The starting design is an antibody Fv set against a largely helical, acidic face of bacterial acyl carrier protein. Its loops cover a small hydrophobic patch and reach the surrounding carboxylates with basic side chains. All structures and binding changes described here are computational predictions, and none has been measured.

Target: MSDTAEKVKKIVVEHLGVEESKVTPEASFIDDLGADSLDTVELVMAFEEAFGVEIPDDAAEKITTVKDAIDYIEAQKAA

Starting design: VH: QVQLQESGPGLVKPSQTLSLTCSFSGFPFNKSIVVIGWIRQPSGKGLEWLAYISQDDTKRYNPSLKSRLTISKDTSKNQVSLKITSVTAADTAVYFCARLNFRDSDYWGQGTLVTVSS VL: DIQMTQSTSSLSASVGDRVTITCRASQRKYRIYAWYQQKPGKAVKLLIYYTKKLDSGVPSRFSGSGSGTDYTLTISSLQQEDFATYFCQQMTTFTSTFGQGTKLEIK

The predicted pose of the binder on its target:
Amino acid sequence: MSDTAEKVKKIVVEHLGVEESKVTPEASFIDDLGADSLDTVELVMAFEEAFGVEIPDDAAEKITTVKDAIDYIEAQKAA
Amino acid sequence: QVQLQESGPGLVKPSQTLSLTCSFSGFPFNKSIVVIGWIRQPSGKGLEWLAYISQDDTKRYNPSLKSRLTISKDTSKNQVSLKITSVTAADTAVYFCARLNFRDSDYWGQGTLVTVSS
Amino acid sequence: DIQMTQSTSSLSASVGDRVTITCRASQRKYRIYAWYQQKPGKAVKLLIYYTKKLDSGVPSRFSGSGSGTDYTLTISSLQQEDFATYFCQQMTTFTSTFGQGTKLEIK
């Protein structure tokens, strides 16, 4: 598990209050982890701060799973 | 041009329900990062947040007032409404509605004064 | 819940002064720290959002900064029109909390 994936998982656990075992790469924030639309806004802002990246609104709309978040952040580091 | 206009009763008697309406225009209300919110300010005092509502009807309330607050929207009319039950003199304030963006600028209405008095 | 504290309720200054108004959050939250200006009988005006971003039409003499729990609004050269009350705000998708306000008065 990458440092990015571990850090994303910890942020999701902290913000949604879910068990760590439920935070798999395939988990949907809304469908699987019980987030509402404002929770997902909060998560995106938490990722921006934690990783020092910007996630524009149109990119944020495409981040629906834990893997989507990890992949986006990894792509920003590679740029 | 973004515009928000509050309307309310002006005067409400104690124990009644206060109803406020925010009519808005000049922006699409279709993004999760944008909410319509209500904030109030008693005379000579600070600002107090009351509630938000998002485009998909997700709602948030100030926990200290939650039992008395109801926020709702009518998207066909571009309106957001707030009700406050069981009002007292402590609810006398200027009431603002605002379009709030969690990562960008706000737009606020000019406010409407509501006085709770017998 | 996050509390925002403006330790100074009133501050006296002269035109041309550099003024700093401070705000402390009871815990760090990572998003929305804003500063508002309000004059008596007037609407609330946003000055700074997202800690340091200037709202459109706000003069460049205003600036915001901060990190962790300590946040500041600075006016680099005070003008006559800047005498007002200034509020800080922390906002998340769950709550919003305003400081009590700092009234900036003519010395």
């Amino acid at each position: 598990m990458s440092d990015t994936a571990e850090k994303v998982k910890k942020i999701v656990v902290e913000h949604l209050g879910v068990e760590e075992s439920k935070v798999t790469p395939e988990a949907s924030f809304i469908d699987d982890l019980g987030a509402d639309s404002l929770d997902t806004v909060e998560l995106v802002m938490a990722f921006e701060e934690a990783f020092g990246v910007e996630i524009p609104d149109d990119a944020a709309e495409k981040i629906t799973t834990v893997k989507d978040a990890i992949d986006y952040i990894e792509a920003q580091k590679a740029a | 041009q973004v515009q928000l206009q509050e309307s309310g009763p002006g005067l409400v008697k104690p124990s009644q329900t206060l109803s406020l309406t925010c009519s808005f225009s000049g922006f699409p209300f279709n993004k999760s990062i944008v909410v319509i919110g209500w904030i109030r300010q008693p005379s000579g005092k600070g600002l107090e947040w009351l509630a938000y509502i998002s485009q998909d009807d997700t709602k948030r309330y100030n926990p200290s007032l939650k039992s008395r607050l109801t926020i709702s929207k009518d998207t066909s009319k571009n309106q957001v409404s707030l009700k406050i039950t069981s009002v007292t003199a402590a609810d006398t304030a200027v009431y603002f509605c605002a379009r709030l963006n969690f990562r960008d600028s706000d737009y606020w209405g000019q406010g409407t004064l509501v006085t709770v008095s017998s | 819940d996050i509390q925002m504290t403006q330790s100074t309720s009133s501050l006296s200054a002269s035109v041309g002064d550099r003024v700093t108004i401070t705000c402390r959050a009871s815990q760090r939250k990572y998003r929305i720290y804003a500063w508002y200006q309000q004059k008596p009988g007037k609407a609330v005006k946003l000055l700074i959002y997202y800690t340091k971003k200037l709202d459109s039409g706000v003069p460049s003499r205003f600036s915001g900064s901060g990190s962790g729990t300590d946040y500041t609004l600075t006016i680099s050269s005070l003008q006559q029109e800047d005498f007002a009350t200034y509020f800080c705000q922390q906002m998340t998708t769950f709550t919003s909390t305003f400081g009590q306000g700092t009234k900036l008065e003519i010395k």

Numbering is sequential along each chain. Binder residues are marked heavy or light, and unmarked residues belong to the target. At the centre, heavy F102 rests on L38, V41 and M45. Around it, heavy R60 forms salt bridges with D36 and D39, heavy R103 with E48 and D57, and light R28 and light R31 with E49. Each mutant is built on and compared with the current lead, initially this design.

The first mutant changes heavy F to L at position 102, and the modelled interaction gets weaker. Leucine keeps M45 but loses L38 and V41, suggesting that it is too small to span the patch as the ring does.

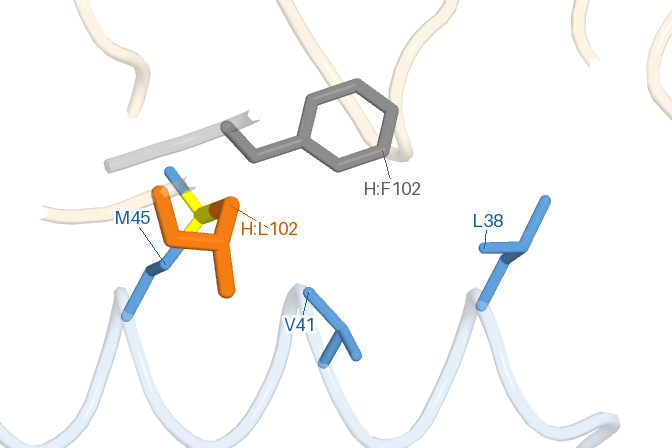
Heavy F to L at position 102, with the old side chain gray, the new one orange and target L38, V41 and M45 blue. Each close-up shows one of several predicted models, with close polar atoms joined by dashes; some don't hold up in repeat predictions, and the text doesn't count them.

Combining heavy F to N at position 102 with light Y to F at 30, R to P at 31 and Y to L at 50 weakens the modelled interaction. The pose shifts, and the asparagine meets V44 and the I55 backbone instead of the central patch. Light F30 lacks the hydroxyl that bonded to H15, and light P31 cannot form a salt bridge with E49. Any of these losses could contribute.

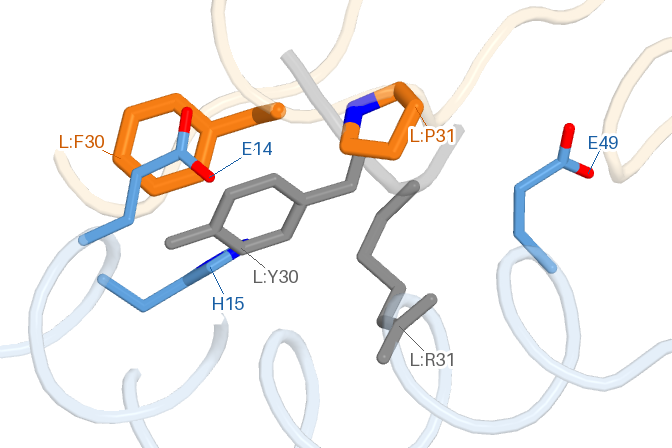
Light Y to F at position 30 and R to P at 31 near target H15 and E49, with the old binder overlaid on the new pose.

With heavy S to I at position 32, I to M at 33 and T to S at 58, plus light R to N at 31, the modelled interaction gets stronger. Heavy I32 lies against S37, T40 and E61, and heavy M33 adds V41 and V44 to its D57 contact. Broader nonpolar coverage may outweigh the loss of the heavy T58 hydrogen bond to S37 and the light R31 salt bridge, though no edit is tested alone. This mutant becomes the current lead.

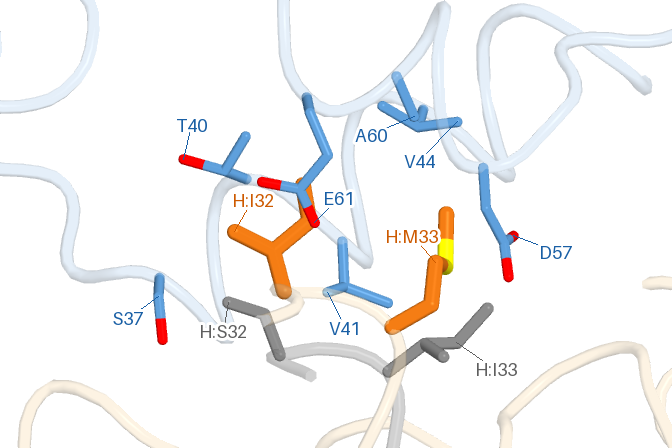
Heavy S to I at position 32 and I to M at 33, with target S37, T40, V41, V44 and E61.

Changing heavy K to R at position 31, I to H at 32 and R to Y at 60, with light K to Y at 29, leaves the modelled interaction about the same. Heavy R31 gains salt bridges to D57 and D58, while the tyrosines give up those to D36, D39 and E42. Gains and losses may cancel, and the edits are not kept.

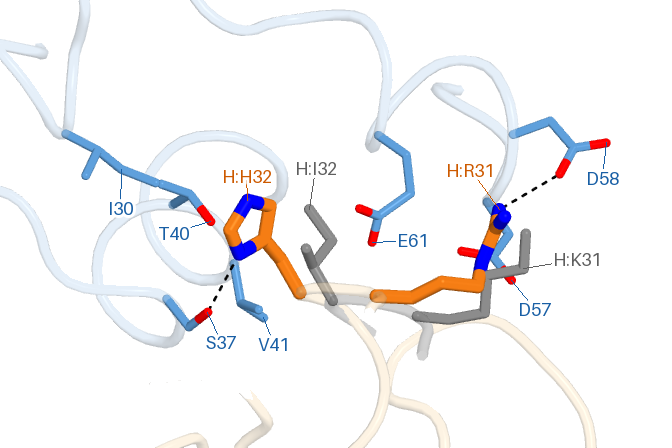
Heavy K to R at position 31 and I to H at 32, with target S37, D57, D58 and E61.

Heavy Y to T at position 52 makes little difference to the modelled interaction. The tyrosine has no stable target contact and the threonine only grazes L38, consistent with a peripheral role. The current lead stands.

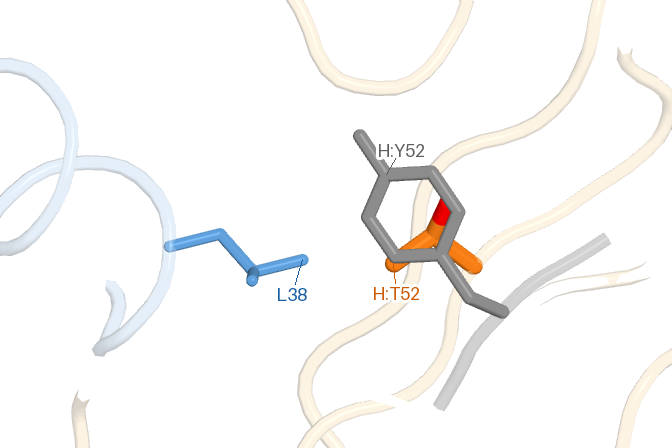
Heavy Y to T at position 52 beside target L38.

After heavy N to R at position 101, the modelled interaction grows stronger. Direct contacts do not explain this, since a hydrogen bond to D57 gives way to a glancing touch. Extra positive charge may suit the acidic surface, and elsewhere heavy V35 now meets L38. The edit is carried into the current lead.

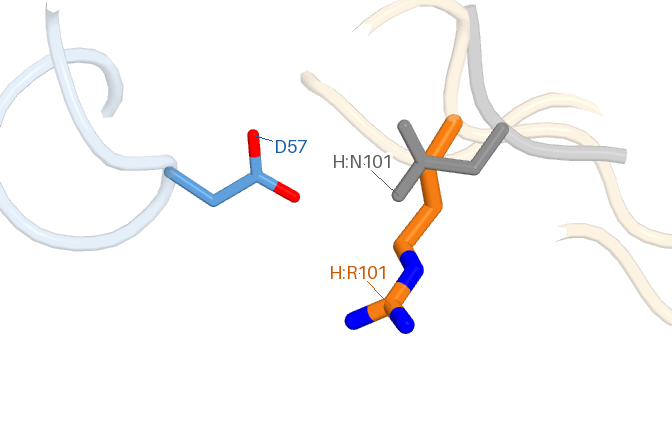
Heavy N to R at position 101 beside target D57.

Heavy R to V at position 103 makes the modelled interaction much weaker. Arginine lies along V44 and M45, pairs with E48 and D57, and hydrogen-bonds to the I55 backbone. Short, uncharged valine does none of this, and the pose shifts.

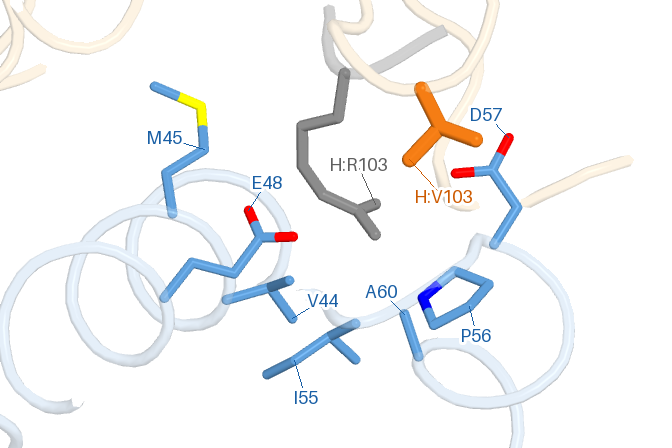
Heavy R to V at position 103, with target V44, M45, E48, I55 and D57.

The mutant with heavy R to E at position 60 has a far weaker modelled interaction. The salt bridges to D36 and D39 disappear and little contact with L38 remains. Glutamate is probably also repelled by those aspartates.

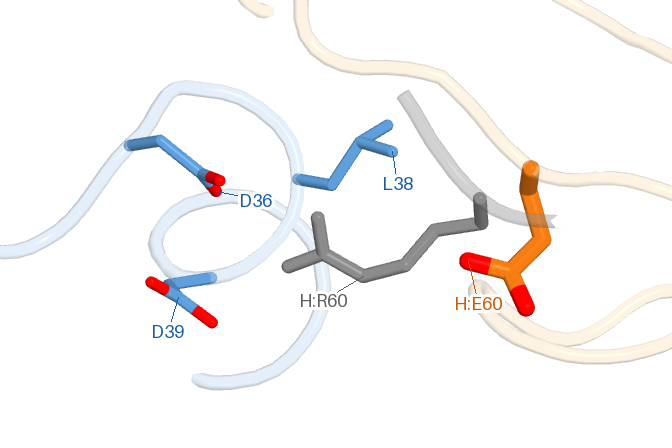
Heavy R to E at position 60, with target D36, L38 and D39.

Heavy F to L at position 102, now made on the current lead, weakens the modelled interaction greatly. Leucine again holds M45 and loses V41, which supports a need for the larger ring in both backgrounds.

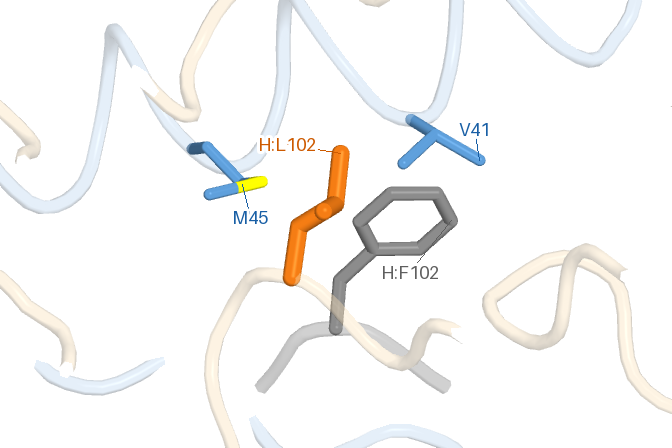
Heavy F to L at position 102, with target V41 and M45.

When heavy D to Q at position 56 joins light R to M at 28, T to R at 92 and T to K at 93, the modelled interaction gets weaker. In a shifted pose, heavy Q56 loses hydrogen bonding to S37, light M28 leaves E49, and light K93 keeps only a simple contact with E42. A new hydrogen bond from light R92 to H15 apparently does not compensate.

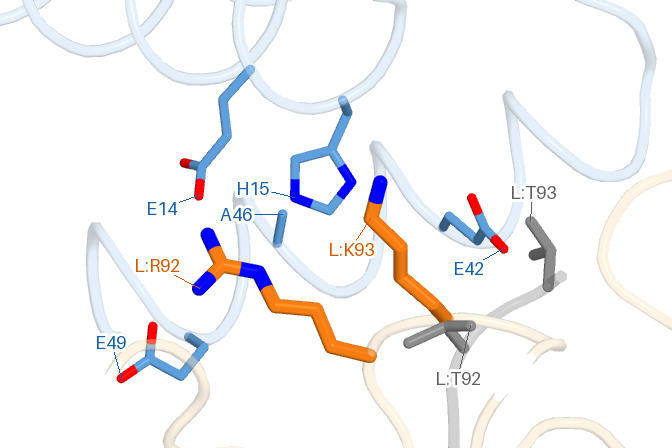
Light T to R at position 92 and T to K at 93 near target H15 and E42, with the old binder overlaid on the new pose.

Light F to L at position 94 gives a weaker modelled interaction. Leucine touches L38, V41 and M45 as well as the ring's partner E42, so the contacts do not account for the result.

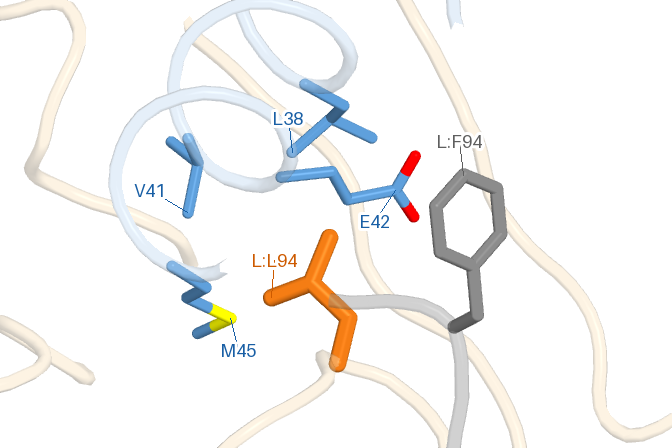
Light F to L at position 94 near target L38, V41, E42 and M45, with the old binder overlaid on the new pose.

With heavy M to R at position 33 and R to V at 60, plus light K to N at 53 and T to L at 92, the modelled interaction becomes much weaker. Heavy R33 pairs with E48 but abandons methionine's contacts with V41, D57, A60 and E61. The salt bridges from heavy R60 to D36 and D39 and from light K53 to E54 also go, so the cost may be shared.

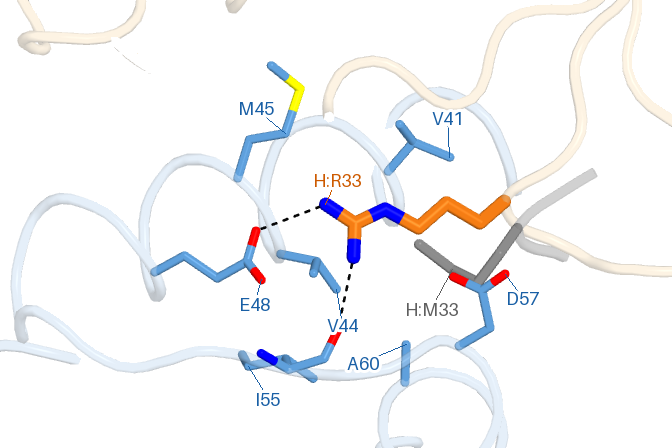
Heavy M to R at position 33, with target V41, E48, I55, D57 and A60.

Heavy Q to H at position 55, S to H at 58 and R to L at 103, together with light Y to H at 30, leave the modelled interaction far weaker. Heavy L103 touches E48, I55 and P56 but offers no charge pairing. Hydrogen bonds from heavy Q55 to S37 and from light Y30 to E42 vanish too, so the arginine is only one possible cause.

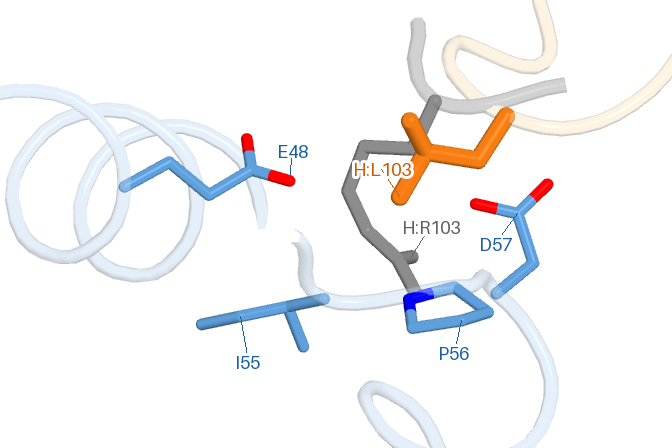
Heavy R to L at position 103 near target E48, I55, P56 and D57, with the old binder overlaid on the new pose.

On changing light K to I at position 29, the modelled interaction weakens sharply. Neither side chain has a lasting target contact here. Neighbouring light R28 loses its salt bridge to E49 and light Y30 its hydrogen bond to E42, suggesting an indirect effect through loop shape or charge.

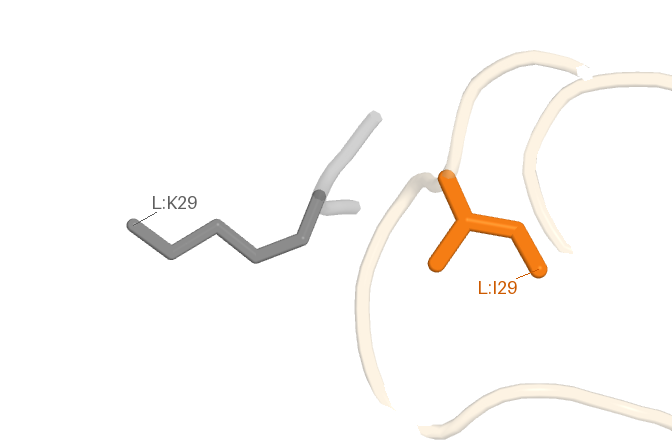
Light K to I at position 29, with no target residue near enough to show.

A mutant carrying heavy R to T at position 103 and D to R at 104, with light K to I at 29 and T to S at 93, shows a weaker modelled interaction. Heavy T103 loses arginine's network, and light S93 lets go of L38, V41 and E42. The drop is smaller than for the light 29 edit alone, perhaps because heavy D104 no longer places a like charge near D57, which now pairs with heavy R101.

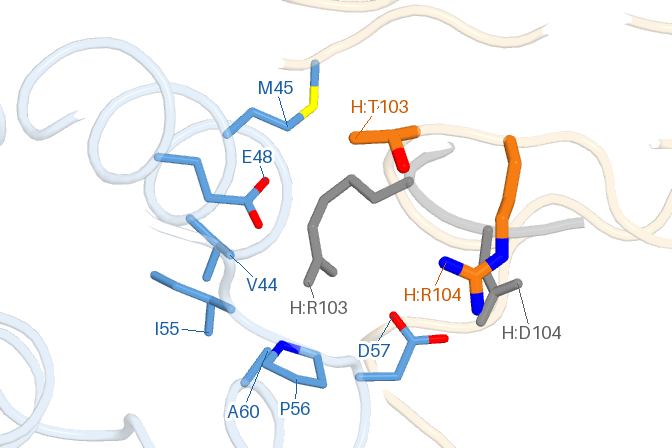
Heavy R to T at position 103 and D to R at 104, with target V44, E48, I55 and D57.

Heavy S to G at position 58 yields a much weaker modelled interaction. Serine sits against D36 and L38, which glycine hardly reaches. This small local loss may not be the whole cause: glycine could loosen the loop, and heavy R103 also loses its salt bridge to D57.

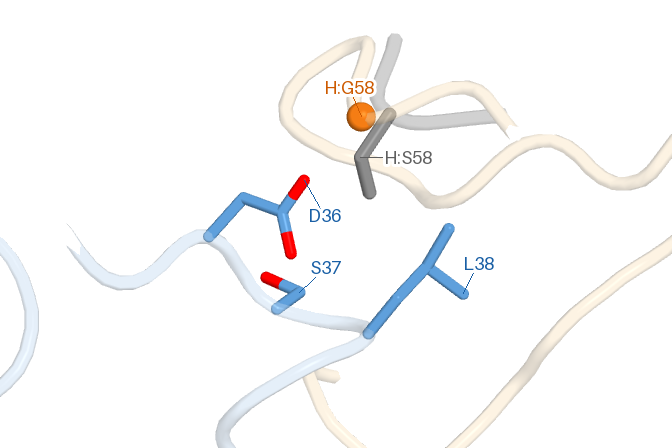
Heavy S to G at position 58, with target D36, S37 and L38.

The best design overall carries heavy S to I at position 32, I to M at 33, T to S at 58 and N to R at 101, plus light R to N at 31. Its modelled interaction is much stronger than that of the starting design, and its interface is predicted with confidence.

Final design: VH: QVQLQESGPGLVKPSQTLSLTCSFSGFPFNKIMVVIGWIRQPSGKGLEWLAYISQDDSKRYNPSLKSRLTISKDTSKNQVSLKITSVTAADTAVYFCARLRFRDSDYWGQGTLVTVSS VL: DIQMTQSTSSLSASVGDRVTITCRASQRKYNIYAWYQQKPGKAVKLLIYYTKKLDSGVPSRFSGSGSGTDYTLTISSLQQEDFATYFCQQMTTFTSTFGQGTKLEIK

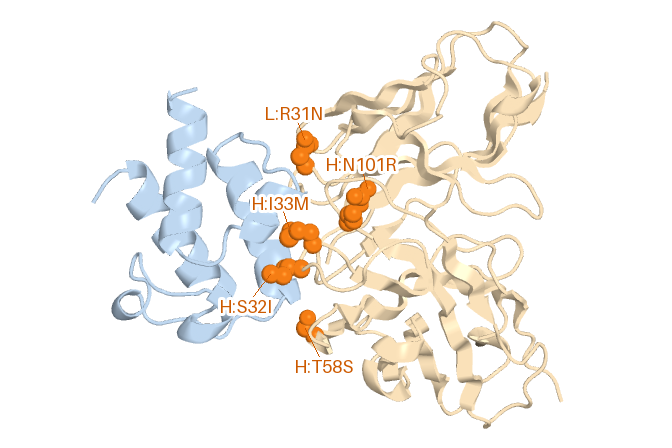
The final complex, with the target pale blue, the binder pale orange and side chains that differ from the start as orange spheres.

Against this target, the predictions favor nonpolar coverage of L38, V41 and M45 surrounded by long, positive side chains. The core is an aromatic ring at heavy 102, arginine at heavy 60 for D36 and D39, and arginine at heavy 103 for E48, D57 and the I55 backbone. Arginine is also favored at heavy 101, while hydrophobic residues at heavy 32 and 33 are supported only as part of a combined change. The predictions further favor keeping serine at heavy 58, lysine at light 29 and phenylalanine at light 94, and less directly the hydrogen bonds from heavy D56 to S37 and from light Y30 and light T93 to E42. They disfavor an acid at heavy 60, shorter uncharged residues at heavy 103, loss of the ring at heavy 102 and glycine at heavy 58.